The target is an F-box protein from Colletotrichum.

Target sequence: MTIPDLASTTTFPPFAGLPFESDDGFQDAREEWFLVAQVRQNMTITKPTVVVVDRAGDEFAITFEDRGVDLRPVKNGWTIVVPRAVRSIPAEGKKGFVRVPEGEGTRVKYIPAELERVVELGGILRGEDGVGEVARVCAGCGREEGGLKGCTGCGVVKYCGKECQATEWKAHKGDCKPLKGMVNAWGL

Starting minibinder: NSEDQEEKERILYYELTRLLMIYFKKRGRDLTEAEAANRARHYIEWGSFEENMEIRDYLKSQE

Folding the sequences together gives this model.
């Protein structure tokens, strides 16, 4: 399974490209899509709410109908991923927003990295052919070997042994949790 | 009419700004007026008047 192409506006539509809420919207889901946006600010008063900015620069709210959703661990600057997001039909004179229905909050994922970095990592993982060189070569020495072991933290980068992992750790450590978050969001 | 609605929203915007400052101060956060006003502006921009009145009523209950 390869990481999805984060540059695809079909799979990763901006806010303006999201379908609207309707009785038929959930029933028409033929292919998965994901809203990805960077968390700007937690605005929770009554319903759990964050203000986010997508790659197109649109700023909007994401609200959760389930008041039990706890957004306190979510930090500004993190990336939020909302599978099959739809936007509200705005009242006259209002901006739309994304409403996550009750019971759907557990499908929303968070990646502890800025959106630009998530996009960069996605491109690195895909490589030129969309397969991802990362799975086949040691991140430390670059050699293709059988029996490579994945990082115990993220499982994404591979190493031929503990020496290569230790050598590469300084360069990898900042991406380890973001990569794990991307695995959780999209199933690498 | 639309002028009356705009005036009601303007009044609500200032009220939300004041109430947010009180709400957060009681919880150990001193929002500046600019920070509170920015939050109020976001609520007004995307929420219906009725939804924002519910927020206002909740904040008043927490005074």
């Amino acid at each position: 399974m390869t990481i999805p192409d984060l540059a695809s506006t079909t799979t990763f539509p901006p806010f303006a490209g999201l379908p609207f809420e309707s009785d038929d919207g959930f029933q028409d889901a033929r292919e998965e899509w994901f809203l990805v946006a960077q968390v700007r600010q937690n605005m929770t008063i009554t319903k759990p709410t964050v203000v986010v900015v997508d790659r197109a620069g649109d700023e909007f709210a994401i609200t959760f109908e389930d008041r039990g959703v706890d957004l306190r661990p979510v930090k500004n600057g993190w990336t939020i991923v909302v599978p099959r997001a739809v936007r509200s039909i705005p009242a006259e004179g209002k901006k739309g927003f994304v409403r996550v229905p009750e019971g759907e909050g557990t499908r929303v994922k968070y990646i502890p990295a800025e959106l630009e970095r998530v996009v960069e990592l996605g491109g690195i993982l895909r490589g030129e052919d969309g397969v991802g060189e990362v799975a086949r070569v040691c991140a430390g020495c670059g050699r293709e070997e059988g029996g490579l072991k994945g990082c115990t933290g993220c499982g994404v980068v591979k190493y031929c042994g503990k020496e290569c992992q230790a050598t590469e750790w300084k360069a990898h450590k900042g991406d380890c949790k973001p990569l794990k978050g991307m695995v959780n969001a999209w199933g690498l | 009419n639309s002028e009356d609605q705009e005036e009601k929203e303007r009044i609500l915007y200032y009220e939300l700004t004041r109430l947010l400052m009180i709400y957060f101060k009681k919880r150990g956060r001193d929002l500046t007026e600019a920070e509170a006003a920015n939050r109020a502006r976001h609520y007004i921009e995307w929420g219906s008047f009725e939804e924002n009145m519910e927020i206002r009523d909740y904040l008043k209950s927490q005074e």

Every structure and outcome here is computed, and nothing said about binding has been measured.

Q: What happens when the binder takes N38T and Y43F, both in helix 2?

A: The variant comes out behind the starting design in the prediction. Binder N38 only grazes target Q41, and T38 finds no lasting partner. Binder F43 still packs against target M43 and I45, but lacks the hydroxyl with which Y43 hydrogen-bonds to the backbone of target M43. That missing bond is the likelier cost, though the paired edits leave this an inference. The start remains the incumbent, the best design so far.

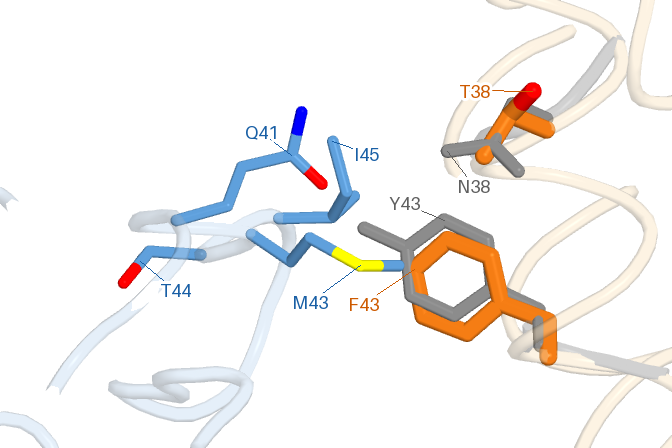
Y43F and N38T near target Q41, M43, T44 and I45, with old side chains in gray, new ones in orange and target residues in blue. Only one of the repeated predictions is pictured each time, with dashes for its possible hydrogen bonds; some don't hold up in repeat predictions, and the text doesn't count them.

Q: How does the binder fare with R39E and E45M in helix 2?

A: It falls far behind in the prediction, and the complex can no longer be modelled with confidence. In the incumbent, binder R39 rests on target M43, while binder E45 holds target K95 through packing, a salt bridge and a hydrogen bond between backbones. One edit reverses a charge and the other removes one, and either could be responsible.

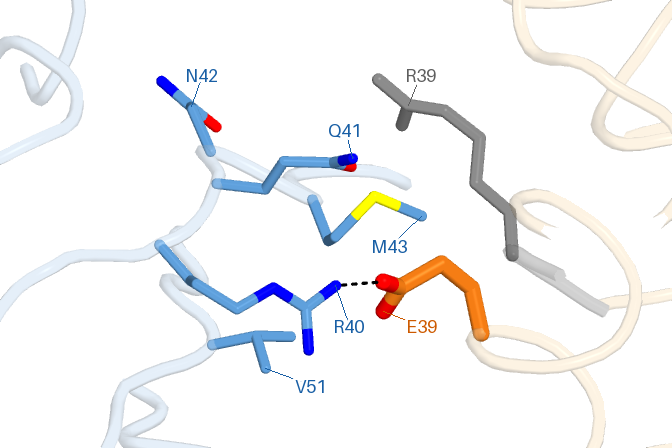
R39E beside target R40, Q41, N42, M43 and V51.

Q: What about I44V, also in helix 2?

A: This one comes out about level in the prediction, so the incumbent stays. Binder I44 hydrogen-bonds to target K94 through its backbone, and V44 does the same. A contact made by the main chain can plausibly survive trimming the side chain by a carbon.

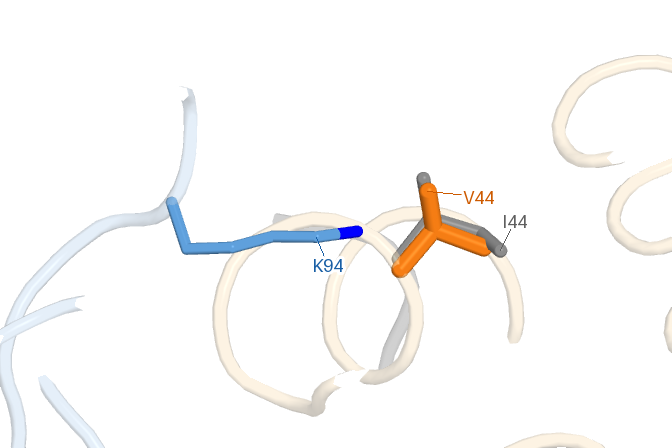
I44V next to target K94.

Q: What does L59F do in helix 3?

A: It puts the variant far behind in the prediction. Binder L59 belongs to a hydrophobic cluster around target I45, along with binder L20, Y23, F24, Y43, I55 and Y58. With F59, no dependable binding arrangement emerges. Phenylalanine is hydrophobic too, but its larger, flat ring may disturb the way these neighbours fit together.

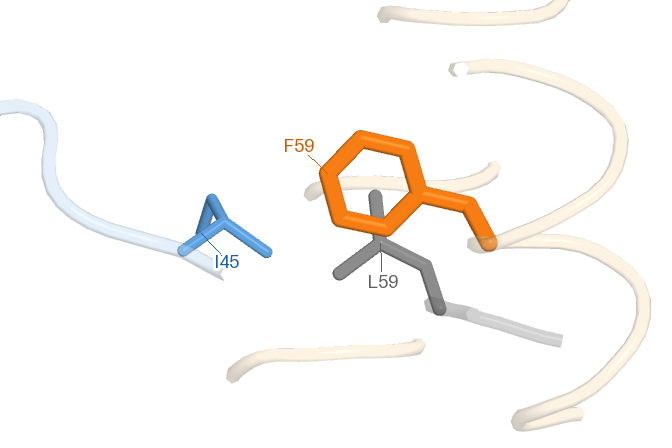
L59F next to target I45.

Q: How does the binder's R39M compare with the incumbent?

A: It comes out behind in the prediction. Binder M39 keeps arginine's packing on target M43 and also reaches target Q41, which gains a hydrogen bond from binder N38. Further along, binder E45 stops packing on target K95. These shifts do not clearly explain the result, but hydrophobic contact alone seems not to replace what arginine offers.

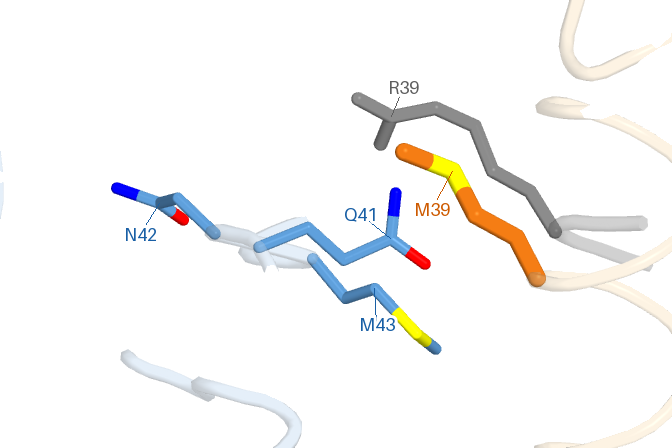
R39M beside target Q41, N42 and M43.

Q: And Y43T in the binder?

A: The prediction places it far behind, with no reliable placement on the target. Threonine has a hydroxyl, as tyrosine does, but carries it close to the helix. It is probably too short either to bond with the backbone of target M43 or to cover target M43 and I45 as the ring does.

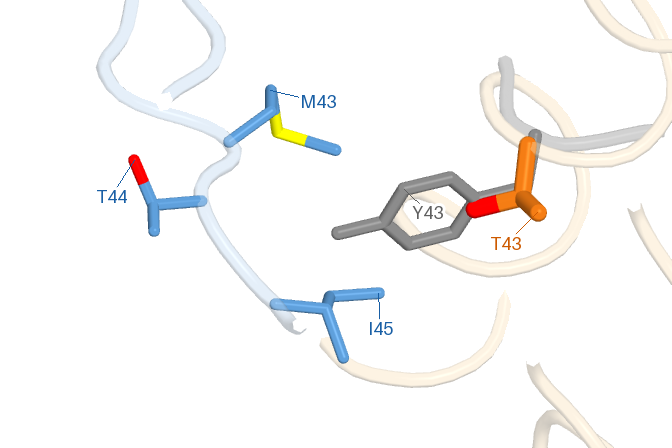
Y43T beside target M43, T44 and I45.

Q: What comes of pairing Y58W with L59F in helix 3?

A: The pair lands far behind in the prediction. In the incumbent, binder Y58 lies against target I45 and T46, and binder L59 against target I45. With both enlarged, the modelled docking becomes uncertain. L59F does comparable damage alone, so this says little about tryptophan at 58.

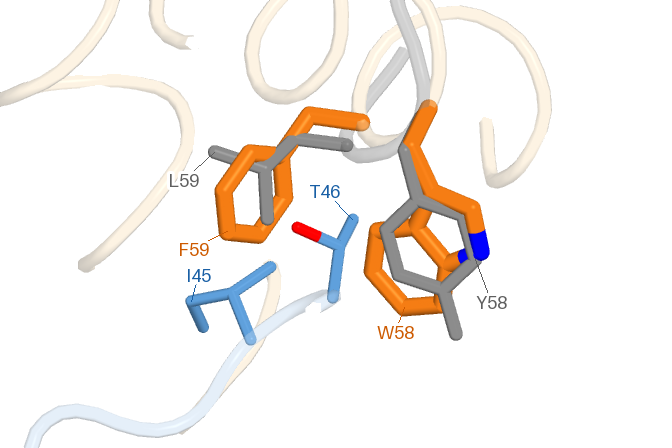
Y58W and L59F near target I45 and T46, with the variant laid onto the earlier design's pose.

Q: Where do E9S in helix 1 and E45D in helix 2 leave the binder?

A: Roughly level in the prediction, and neither edit is kept. Binder S9 gives up the salt bridge from E9 to target K94, which suggests that this bridge is dispensable. Binder D45, shorter than glutamate but still negative, preserves the packing, salt bridge and backbone hydrogen bond with target K95.

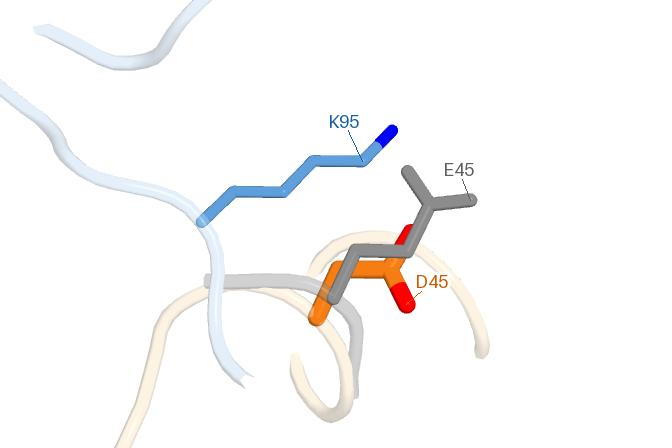
E45D next to target K95.

Q: How does Y43M fare in the binder?

A: It comes out far behind in the prediction and has no trustworthy bound structure. Methionine is long and hydrophobic, but offers neither a ring to lay on target M43 and I45 nor a hydroxyl for the target's backbone. Of the replacements at binder position 43, only phenylalanine keeps a credible interface, which points to the ring as especially important.

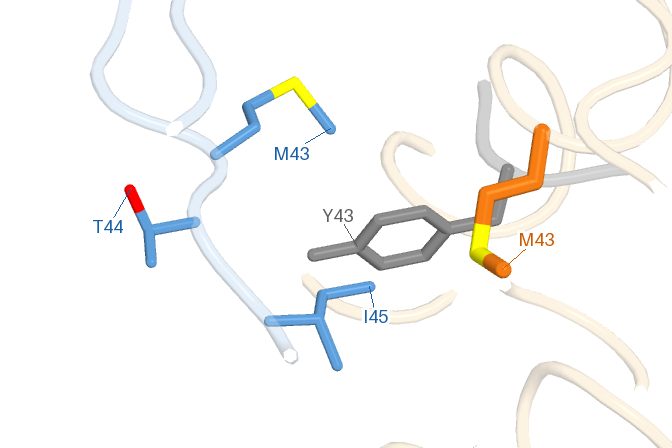
Y43M beside target M43, T44 and I45.

Q: What happens with G47F, in the binder's loop after helix 2, and E51M in helix 3?

A: The variant comes out ahead in the prediction and becomes the incumbent, carrying both edits. Binder G47 offered only a backbone hydrogen bond to target K94, whereas F47 packs on target A61, T63 and F97. Binder E51 merely brushed target R99, whereas M51 settles against target F97.

Nearby, binder W46 loses touch with target F97, and binder H42 trades packing on target M43 for a hydrogen bond to target E59. Covering the largely nonpolar patch around F97 probably drives the gain, though this variant cannot divide the credit between its edits.

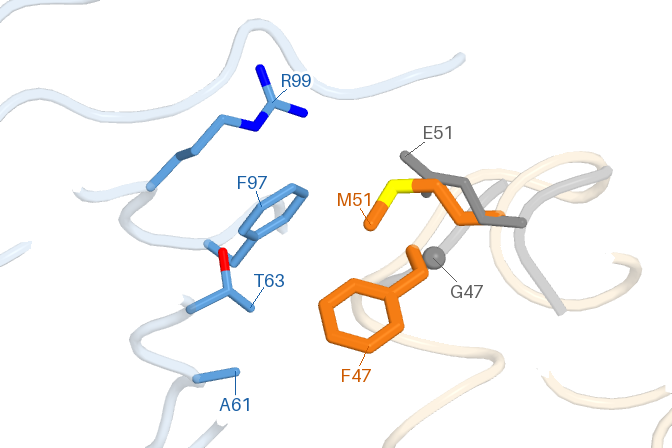
G47F and E51M near target A61, T63, F97 and R99.

Q: What does W46Y do at the end of helix 2?

A: It moves ahead in the prediction and joins the incumbent. Binder W46 packed on target M43, V51, F60 and A61. Y46 keeps F60 and A61, picks up target E59 and K95, and forms a backbone-to-backbone hydrogen bond with target G96. The smaller ring may let the main chain settle closer to that target loop.

Elsewhere, binder R39 gains a hydrogen bond to the backbone of target N42, binder H42 returns to target M43 while losing its bond to target E59, and binder E45 loses its salt bridge to target K95.

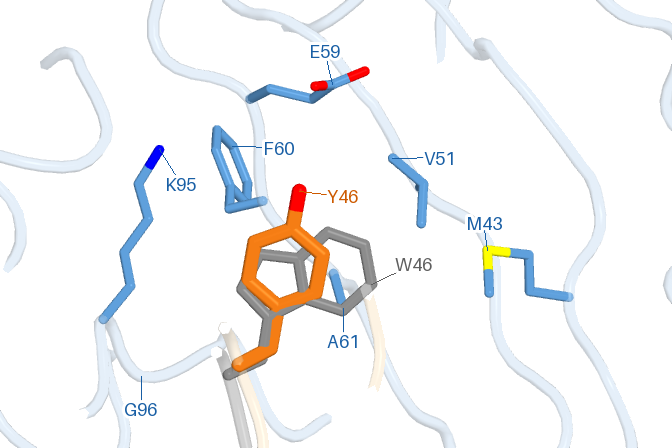
W46Y among target M43, V51, E59, F60, A61, K95 and G96.

Q: What about M51S in helix 3?

A: Serine comes out behind in the prediction, so methionine stays. Binder M51 packs on target F97, while the small, polar S51 makes no persistent contact. Other contacts shuffle too: binder Y46 swaps its backbone bond with target G96 for a hydrogen bond to the backbone of target F60, and binder R39 leaves target M43. With only position 51 edited, the result suggests that methionine's hydrophobic reach contributes in its own right.

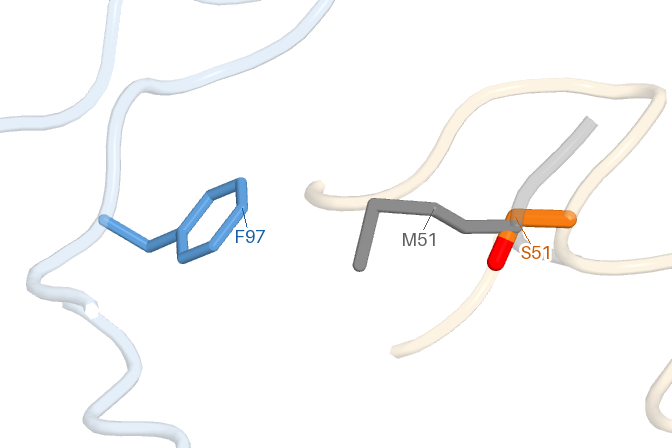
M51S next to target F97.

Q: How does the binder respond to H42K in helix 2?

A: The prediction puts it ahead, making this the new incumbent. Binder H42 packed on target M43, V51 and E59. K42 keeps M43, hydrogen-bonds to target Q41 and forms a salt bridge with target E59. Binder Y46 now packs on target V51 and hydrogen-bonds to E59 as well. Lysine likely suits this spot because its flexible stalk can lie along methionine while its positive tip meets the acid.

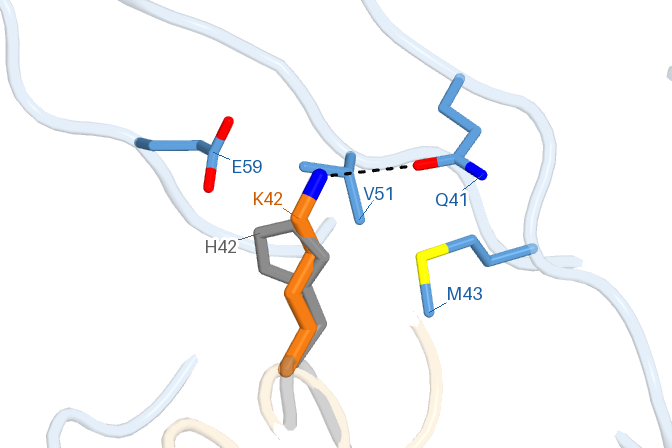
H42K beside target Q41, M43, V51 and E59.

Q: What follows from combining the binder edits R39L and L59F?

A: The variant finishes far behind the incumbent in the prediction. Binder L39 still packs on target M43, and binder F59 touches target I45 and T46, so the ring can be accommodated here. However, binder Y23 leaves target I45, binder K42 loses its bonds to target Q41 and E59, and binder E45 sits close to the like-charged target E59. A new hydrogen bond from binder Y43 to the backbone of target I45 does not appear to compensate. Both positions have resisted single edits, so either may contribute.

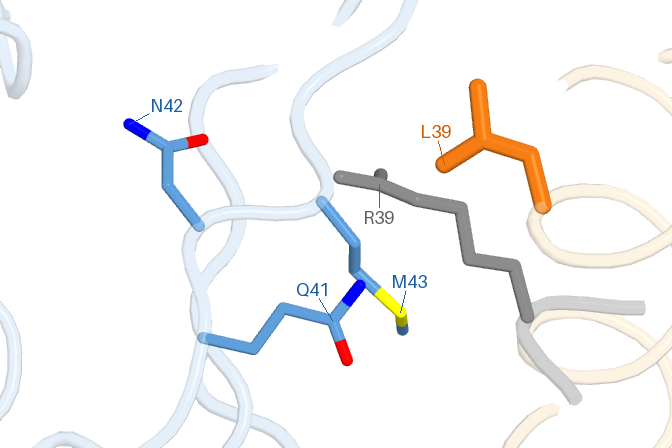
R39L beside target Q41, N42 and M43.

Q: And K42Y in helix 2?

A: Tyrosine comes out far behind lysine in the prediction and is not kept. Binder Y42 packs on target M43, V51 and E59 and hydrogen-bonds to E59, but the salt bridge and the bond to target Q41 are gone. Binder Y46 loses its packing on target V51 and its hydrogen bonds to target E59 and G96, although binder E45 regains its salt bridge to target K95. A ring at 42, whether histidine or tyrosine, seems to compete with Y46 for the same surface.

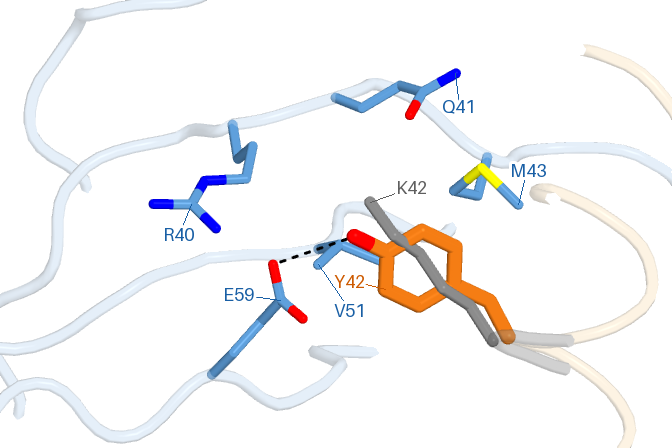
K42Y beside target R40, Q41, M43, V51 and E59.

The best design overall carries H42K, W46Y, G47F and E51M. It comes out far ahead of the start in the prediction, with a confidently modelled interface.

Final sequence: NSEDQEEKERILYYELTRLLMIYFKKRGRDLTEAEAANRARKYIEYFSFEMNMEIRDYLKSQE

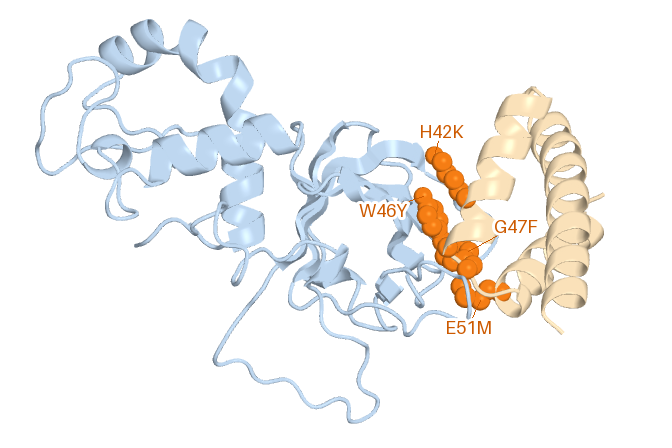
The whole final complex, with the target in pale blue, the binder in pale orange and the side chains that differ from the start as orange spheres.

For this target, the predictions favor a snug hydrophobic cluster around target I45, built from binder L20, Y23, F24, Y43, I55, Y58 and L59. They prefer tyrosine at binder 43, with its ring and its bond to the target's backbone, and arginine at binder 39 beside target M43. They also reward a flexible positive side chain at binder 42 facing target E59, tyrosine at binder 46 against target V51 and E59 to A61, and the hydrophobic binder pair F47 and M51 on target F97.

Binder positions 9, 44 and 45 look more forgiving, at least of serine, valine and aspartate respectively, with 44 and 45 holding the target's K94–K95 loop through their backbones. On the computed evidence, the binder should avoid losing the ring at 43, enlarging 59 to phenylalanine, replacing arginine at 39, putting a ring at 42 or leaving a small polar side chain at 51.